Researcher: How does the starting antibody Fv sit on its target, a Bacteroidota ferric uptake regulator (Fur)?

Target: MEATAEKKYEQVLVKNGLKRTGARLKVLDILSQRDSATSQPYLETVIGKETDRVTLYRILKTFEEKGIIHRILDNNGTANYAICSSSCSEHDHHDEHVHFNCSNCEKVFCIDDVKIPTIKIPEGFTPTQMNLVVTGICKDCNALLD

Starting design: VH: EVQLQQSGPELVQPGASVKISCKTSGYNFTMRIIHWVKQSHGKSLEWIGGIDPDDGDTSYKQSFKDKATLTVDKSSSTAYMELNSLTSEDSAVYYCATQGLRYWGQGTLVTVSA VL: DILLTQSPAILSVSPGERVSFSCRASQSIGLALHWFQQRINGSPRLLIEYAIHLESGIPSRFSGSGSGTDFTLTINSVESEDIADYYCQQTSSSPTTFGSGTKLEIK

The two are predicted to dock like this:
Amino acid sequence: MEATAEKKYEQVLVKNGLKRTGARLKVLDILSQRDSATSQPYLETVIGKETDRVTLYRILKTFEEKGIIHRILDNNGTANYAICSSSCSEHDHHDEHVHFNCSNCEKVFCIDDVKIPTIKIPEGFTPTQMNLVVTGICKDCNALLD
Amino acid sequence: EVQLQQSGPELVQPGASVKISCKTSGYNFTMRIIHWVKQSHGKSLEWIGGIDPDDGDTSYKQSFKDKATLTVDKSSSTAYMELNSLTSEDSAVYYCATQGLRYWGQGTLVTVSA
Amino acid sequence: DILLTQSPAILSVSPGERVSFSCRASQSIGLALHWFQQRINGSPRLLIEYAIHLESGIPSRFSGSGSGTDFTLTINSVESEDIADYYCQQTSSSPTTFGSGTKLEIK
Repeated sequence: MEATAEKKYEQVLVKNGLKRTGARLKVLDILSQRDSATSQPYLETVIGKETDRVTLYRILKTFEEKGIIHRILDNNGTANYAICSSSCSEHDHHDEHVHFNCSNCEKVFCIDDVKIPTIKIPEGFTPTQMNLVVTGICKDCNALLD
Repeated sequence: EVQLQQSGPELVQPGASVKISCKTSGYNFTMRIIHWVKQSHGKSLEWIGGIDPDDGDTSYKQSFKDKATLTVDKSSSTAYMELNSLTSEDSAVYYCATQGLRYWGQGTLVTVSA
Repeated sequence: DILLTQSPAILSVSPGERVSFSCRASQSIGLALHWFQQRINGSPRLLIEYAIHLESGIPSRFSGSGSGTDFTLTINSVESEDIADYYCQQTSSSPTTFGSGTKLEIK
């Protein structure tokens, strides 16, 4: 991990009141370098032996609670995580956008430049979060099916 | 679609300086580190350094600290690398890349001739 | 700096053959080894990240294996479009470094 990247991730931790640890920095580094949301099994395979499954789960849970990352379930019910592209808080997740599940490569993409349409919820219901999930074939897989 | 478009080839004299541009599009410019990589003819790739576009923070491989200067212009989503005091050893193709080294520019050929 | 040694420098194979590229690190880098393809006049293209994870959009004939110091990239049935230089990169230690490359030729 290069010094500029390390400083960038340390600032994220400091802003959220979290102590700098090697494991937290590694998780941020891995998540930041992917072009899709990252599944928990993927993180388990790449983070290395020194960070066990329980520790990784706690890191992800803390990051989600702080609004650093958000969690998305894929079509198989597996948790996937992405860094929030805008400010999120422990109580408000403002990073609501379209997610795209590719049925071919099974990646989960965050479509940042498309907003979820405003929907009027019936009286008596209080929405706290909104997600729109689209399933289909992603750009990269379409290029292969040519 | 993430794209990095670099400035065109440069033919320069020894001792001169050159500034290479890397115009980005298709993602939030401030969210990802921009890396620069050198590839000499017939040789492998060598990481030069990286810059955080959010605050301009930089890191360099030690051998490039006195050779390269990395900057960004947030308003145009463009990264720059300036190479100074050019010698024939600086003749190479130079790449910008982002999201680690997942997305690459097309490369900029720099030729230093007598 | 971590030295990555790629061997051989040149691989010559017939179409449809299985080919393997070797990358050896001067110290353990865990799984932090990535493979790139560079066709003539092209930019490097990420094929495999973290030793074994195939990049989206890369054909399934490519695969990676290894951990620690010894890593292998494999093409299980070489096609003419695979003519290129192949590089490994480590991200375990700063600065990130690359192997010297292996050129793939088709007989």

Modeller: Every structure and binding outcome here is computed, not measured. H: and L: mark the heavy and light chains, each numbered sequentially; target residues have no prefix. CDR-H2 lies along the N-terminal helix, with H:Asp52 and H:Asp57 forming salt bridges to Lys8 and Lys7. CDR-H3 meets Gln33 to Asp35, CDR-L2 reaches Tyr42, Val46 and Lys107, and CDR-L3 holds Glu2.

Researcher: What about L:L31Q + L:S94H?

Modeller: L:Leu31 grazes Thr45 and Val46, while L:Ser94 hydrogen-bonds to Glu2. The mutant comes out behind in the prediction. Glutamine stays peripheral, and both CDR-L3 hydrogen bonds to Glu2 disappear, perhaps because histidine is too bulky there.

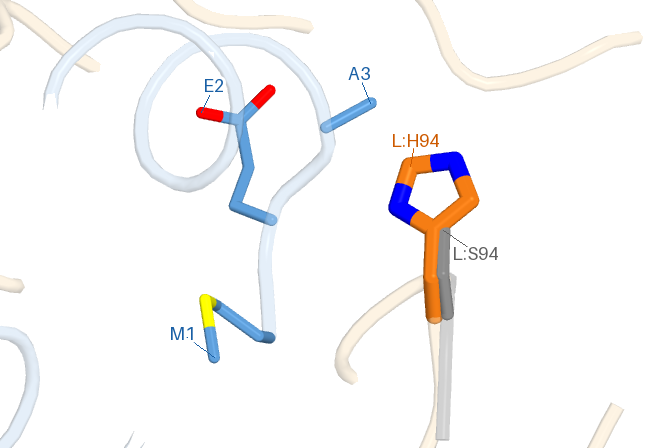
L:S94H beside Met1, Glu2 and Ala3, with the old side chain gray, the new orange and target residues blue. Here and below, any dashes link polar atoms that lie close in one sampled model; the text goes by what most predictions agree on, which may be fewer bonds.

Researcher: And H:Y103F + L:S56D?

Modeller: H:Tyr103 hydrogen-bonds to Asp35; L:Ser56 rests against Lys107 and Asp140. Predicted affinity decreases sharply, and no reliable pose emerges. Removing the tyrosine hydroxyl or placing an acid near Asp140 could be responsible.

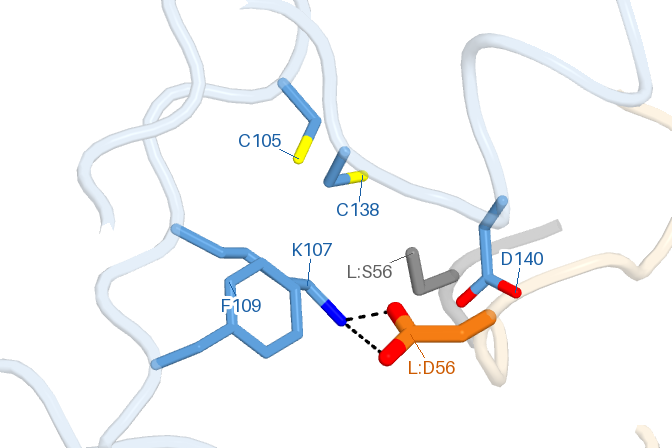
L:S56D with Lys107 and Asp140.

Researcher: What happens with H:I33E + H:D54Y?

Modeller: H:Ile33 lies against Ala5 and Lys8, and H:Asp54 just reaches Lys8. The pair is predicted to be severely damaging. Its placement is uncertain, but burying a charge against the helix may be costly.

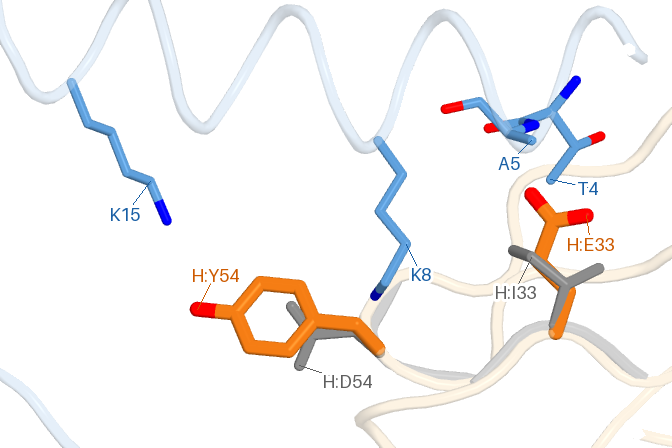
H:I33E + H:D54Y laid onto the earlier pose, near Ala5 and Lys8.

Researcher: How about L:Y50R + L:S56H?

Modeller: In CDR-L2, the tyrosine covers Val46 and the serine meets Lys107 and Asp140. This mutant is computed to be strongly unfavorable, with no dependable structure. Arginine plausibly makes a poor partner for nonpolar valine.

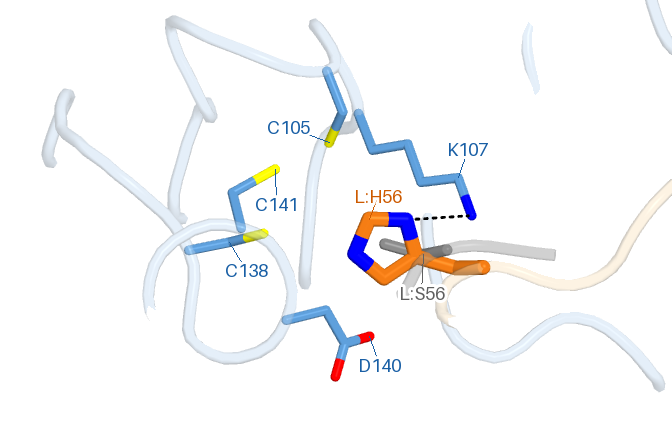
L:S56H near Cys105, Lys107 and Asp140.

Researcher: And H:S59G + L:S56V?

Modeller: H:Ser59 hydrogen-bonds to Thr4 through backbone and side chain; L:Ser56 adjoins Lys107 and Asp140. The mutant is predicted to bind far more weakly. Its contacts are unresolved, though glycine removes a hydroxyl and may loosen CDR-H2.

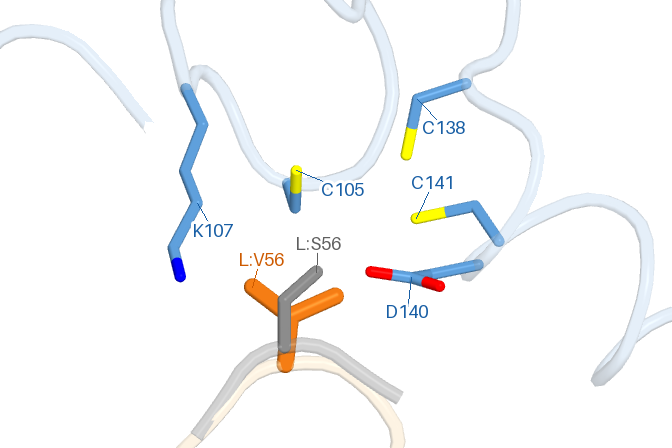
L:S56V alongside Lys107 and Asp140.

Researcher: What does H:D54E + L:L31K do?

Modeller: Both positions are marginal, H:Asp54 brushing Lys8 and L:Leu31 skimming Thr45 and Val46. Predicted affinity increases, making this mutant the incumbent, the design that subsequent swaps build on. The new side chains touch just as lightly, so contacts don't explain the gain.

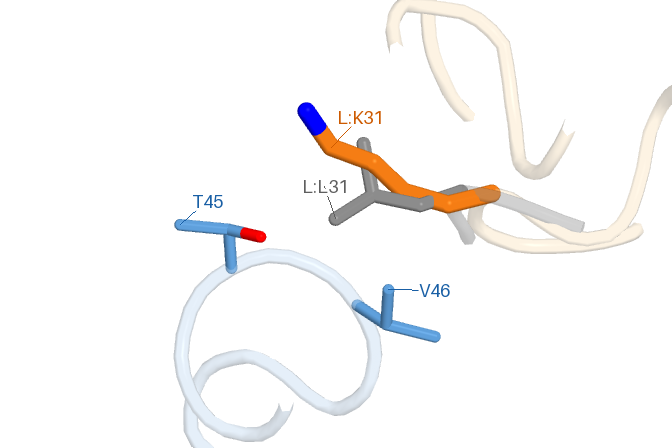
L:L31K beside Thr45 and Val46.

Researcher: What about L:S56P + L:T91S?

Modeller: L:Ser56 now hydrogen-bonds to Lys107, and L:Thr91 in CDR-L3 pairs backbones with Met1. The mutant is computed to be unfavorable. The Met1 bond survives and proline still contacts Lys107 and Asp140, but the hydrogen bond to Lys107 goes, which may matter.

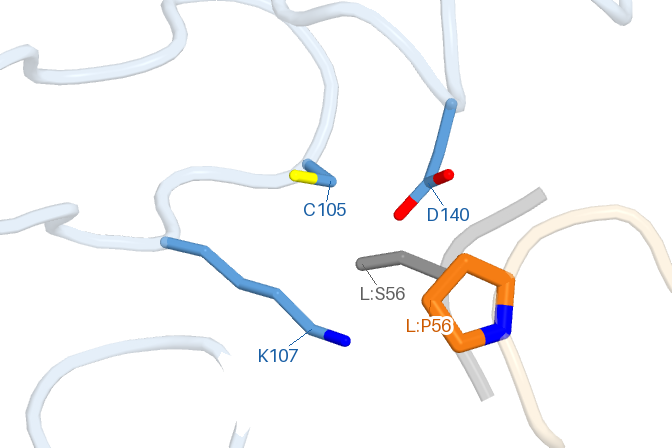
L:S56P with Cys105, Lys107 and Asp140.

Researcher: And H:D52R + H:Y103F?

Modeller: H:Asp52 pairs with Lys8, and H:Tyr103 bonds to Asp35. The mutant comes out far behind in the prediction, without a trustworthy pose. Arginine probably repels Lys8, although H:Y103F also features in an earlier large loss.

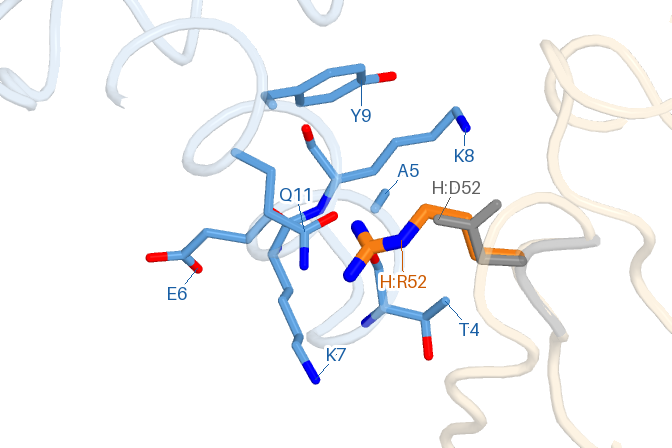
H:D52R laid onto the earlier pose, near Lys7, Lys8 and Gln11.

Researcher: How does H:D57L + L:Y50H fare?

Modeller: H:Asp57 forms the Lys7 salt bridge, and L:Tyr50 leans on Val46. Predicted affinity decreases. Histidine keeps Val46 and adds a hydrogen bond to Tyr42, while leucine touches Lys7 without pairing with its charge. That loss, with vanished bonds to Gln33, Thr45 and Glu2, may outweigh the gains.

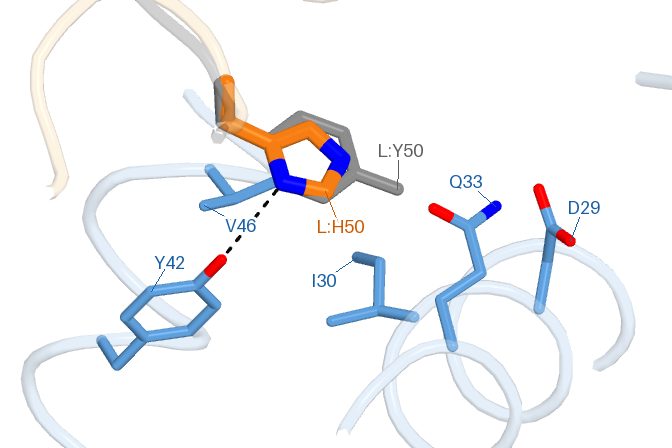
L:Y50H among Gln33, Tyr42 and Val46.

Researcher: What about H:F29N + L:H53F?

Modeller: H:Phe29 in CDR-H1 has no consistent target contact; L:His53 sits against Tyr42 and hydrogen-bonds to Thr45. The pair is predicted to be advantageous and joins the incumbent. Asparagine bonds to the Ser32 backbone, phenylalanine covers Tyr42 and Thr45, and H:Met31 gains contact with Lys8 and Tyr9. Either the new polar anchor or the aromatic packing could be responsible.

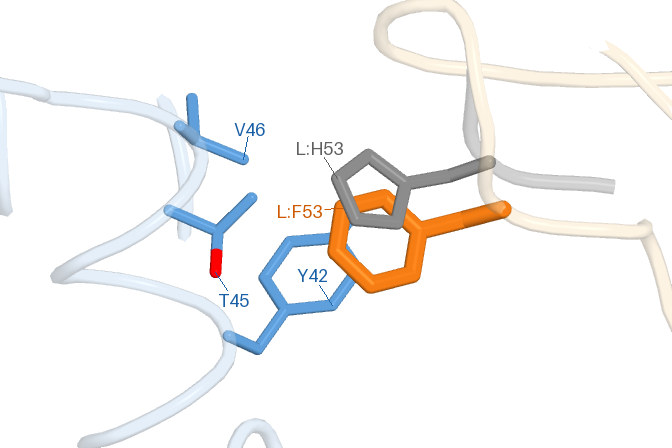
L:H53F with Tyr42, Thr45 and Val46.

Researcher: And H:M31L + H:R32K?

Modeller: H:Met31 nestles among Lys8, Tyr9, Val12, Ser32 and Ile83; H:Arg32 grazes Lys8. The swaps are predicted to be tolerated, with essentially no change, so the incumbent stays. Leucine keeps all those neighbours except Val12 and lysine remains marginal, suggesting that similar chemistry suffices.

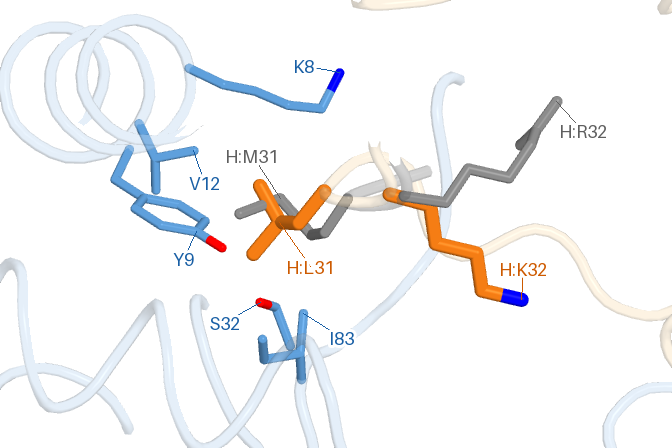
H:M31L + H:R32K near Lys8, Tyr9, Val12, Ser32 and Ile83.

Researcher: What happens with H:D55K + H:R102M?

Modeller: H:Asp55 lightly touches Lys7 and Gln11. H:Arg102 bonds to the Gln33 backbone and forms a salt bridge with Asp35, despite nearby Lys107. Predicted affinity decreases steeply, and the pose is uncertain. Losing that bridge and putting a positive charge near Lys7 are both plausible causes.

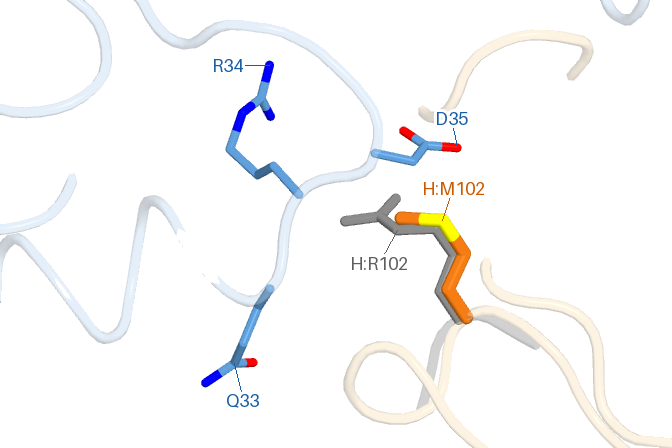
H:R102M laid onto the earlier pose, beside Gln33, Arg34 and Asp35.

Researcher: How about H:M31L + H:E54D?

Modeller: H:Met31 occupies the patch around Tyr9 and Ile83, and H:Glu54 only brushes Lys8. The mutant is predicted to bind more tightly and becomes the incumbent. Leucine again loses Val12, the restored aspartate forms a salt bridge with Lys8, and the H:Arg32 backbone bonds to that lysine too. Since H:M31L belongs to an earlier neutral pair, the shorter acid may be what helps in this setting, but neither swap is isolated.

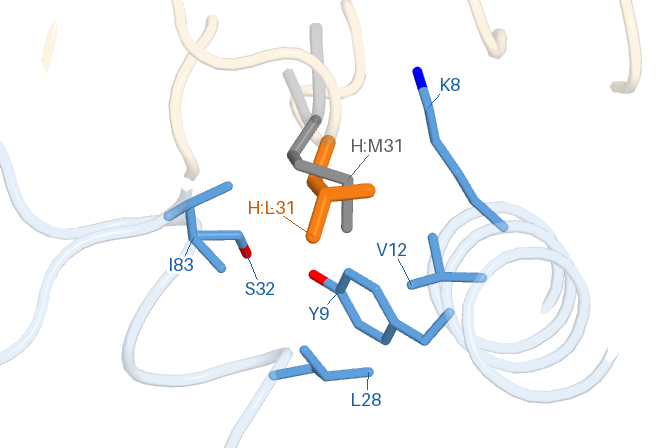
H:M31L among Lys8, Tyr9, Ser32 and Ile83.

Researcher: And H:P53F + H:Q99E?

Modeller: H:Pro53 scarcely reaches Lys8; H:Gln99 contacts Gln33 and bonds to the Arg34 backbone. The mutant is computed to be highly unfavorable. Phenylalanine finds no stable partner, while glutamate loses the Arg34 bond and sits near Asp29. Charge repulsion or a reshaped CDR-H2 may explain the drop.

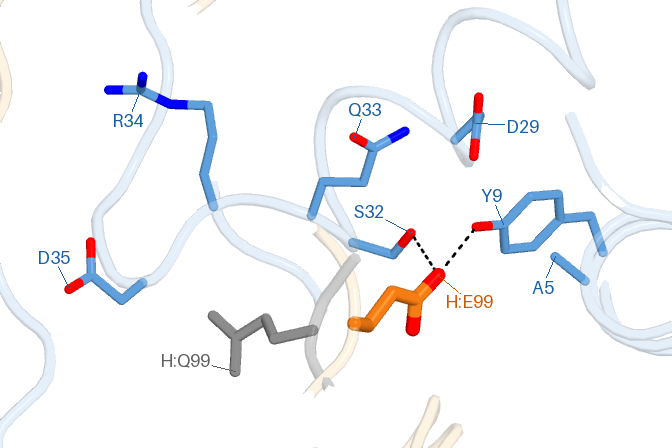
H:Q99E near Asp29, Gln33 and Arg34.

Researcher: Which design is best overall?

Modeller: The incumbent carrying H:F29N + H:M31L + L:L31K + L:H53F, with H:Asp54 restored, comes out far ahead of the start in the prediction, and its modelled interface is confident.

Final design: VH: EVQLQQSGPELVQPGASVKISCKTSGYNNTLRIIHWVKQSHGKSLEWIGGIDPDDGDTSYKQSFKDKATLTVDKSSSTAYMELNSLTSEDSAVYYCATQGLRYWGQGTLVTVSA VL: DILLTQSPAILSVSPGERVSFSCRASQSIGKALHWFQQRINGSPRLLIEYAIFLESGIPSRFSGSGSGTDFTLTINSVESEDIADYYCQQTSSSPTTFGSGTKLEIK

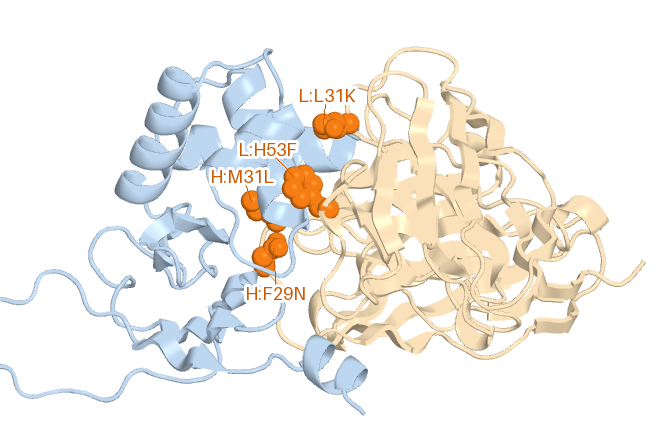
The final complex, with the target pale blue, the binder pale orange and side chains differing from the start as orange spheres.

Researcher: So what does this target want from a binder?

Modeller: The swaps all come in pairs, so individual preferences are inferences. Along the N-terminal helix, the predictions favor the acids H:Asp52, H:Asp54 and H:Asp57 facing Lys8 and Lys7, nonpolar packing from H:Leu31 and H:Ile33, and the small hydroxyl side chains of H:Ser59 and L:Ser94 for Thr4 and Glu2.

From Ser32 to Asp35, they favor the neutral amides H:Asn29 and H:Gln99 bonding to backbone, H:Arg102 pairing with Asp35, and keeping H:Tyr103. The Tyr42 to Val46 surface appears to suit the aromatics L:Tyr50 and L:Phe53.

They disfavor positive charges facing the helix lysines, acids replacing H:Ile33 or H:Gln99, and changes to L:Ser56, where every replacement tried belongs to a losing pair.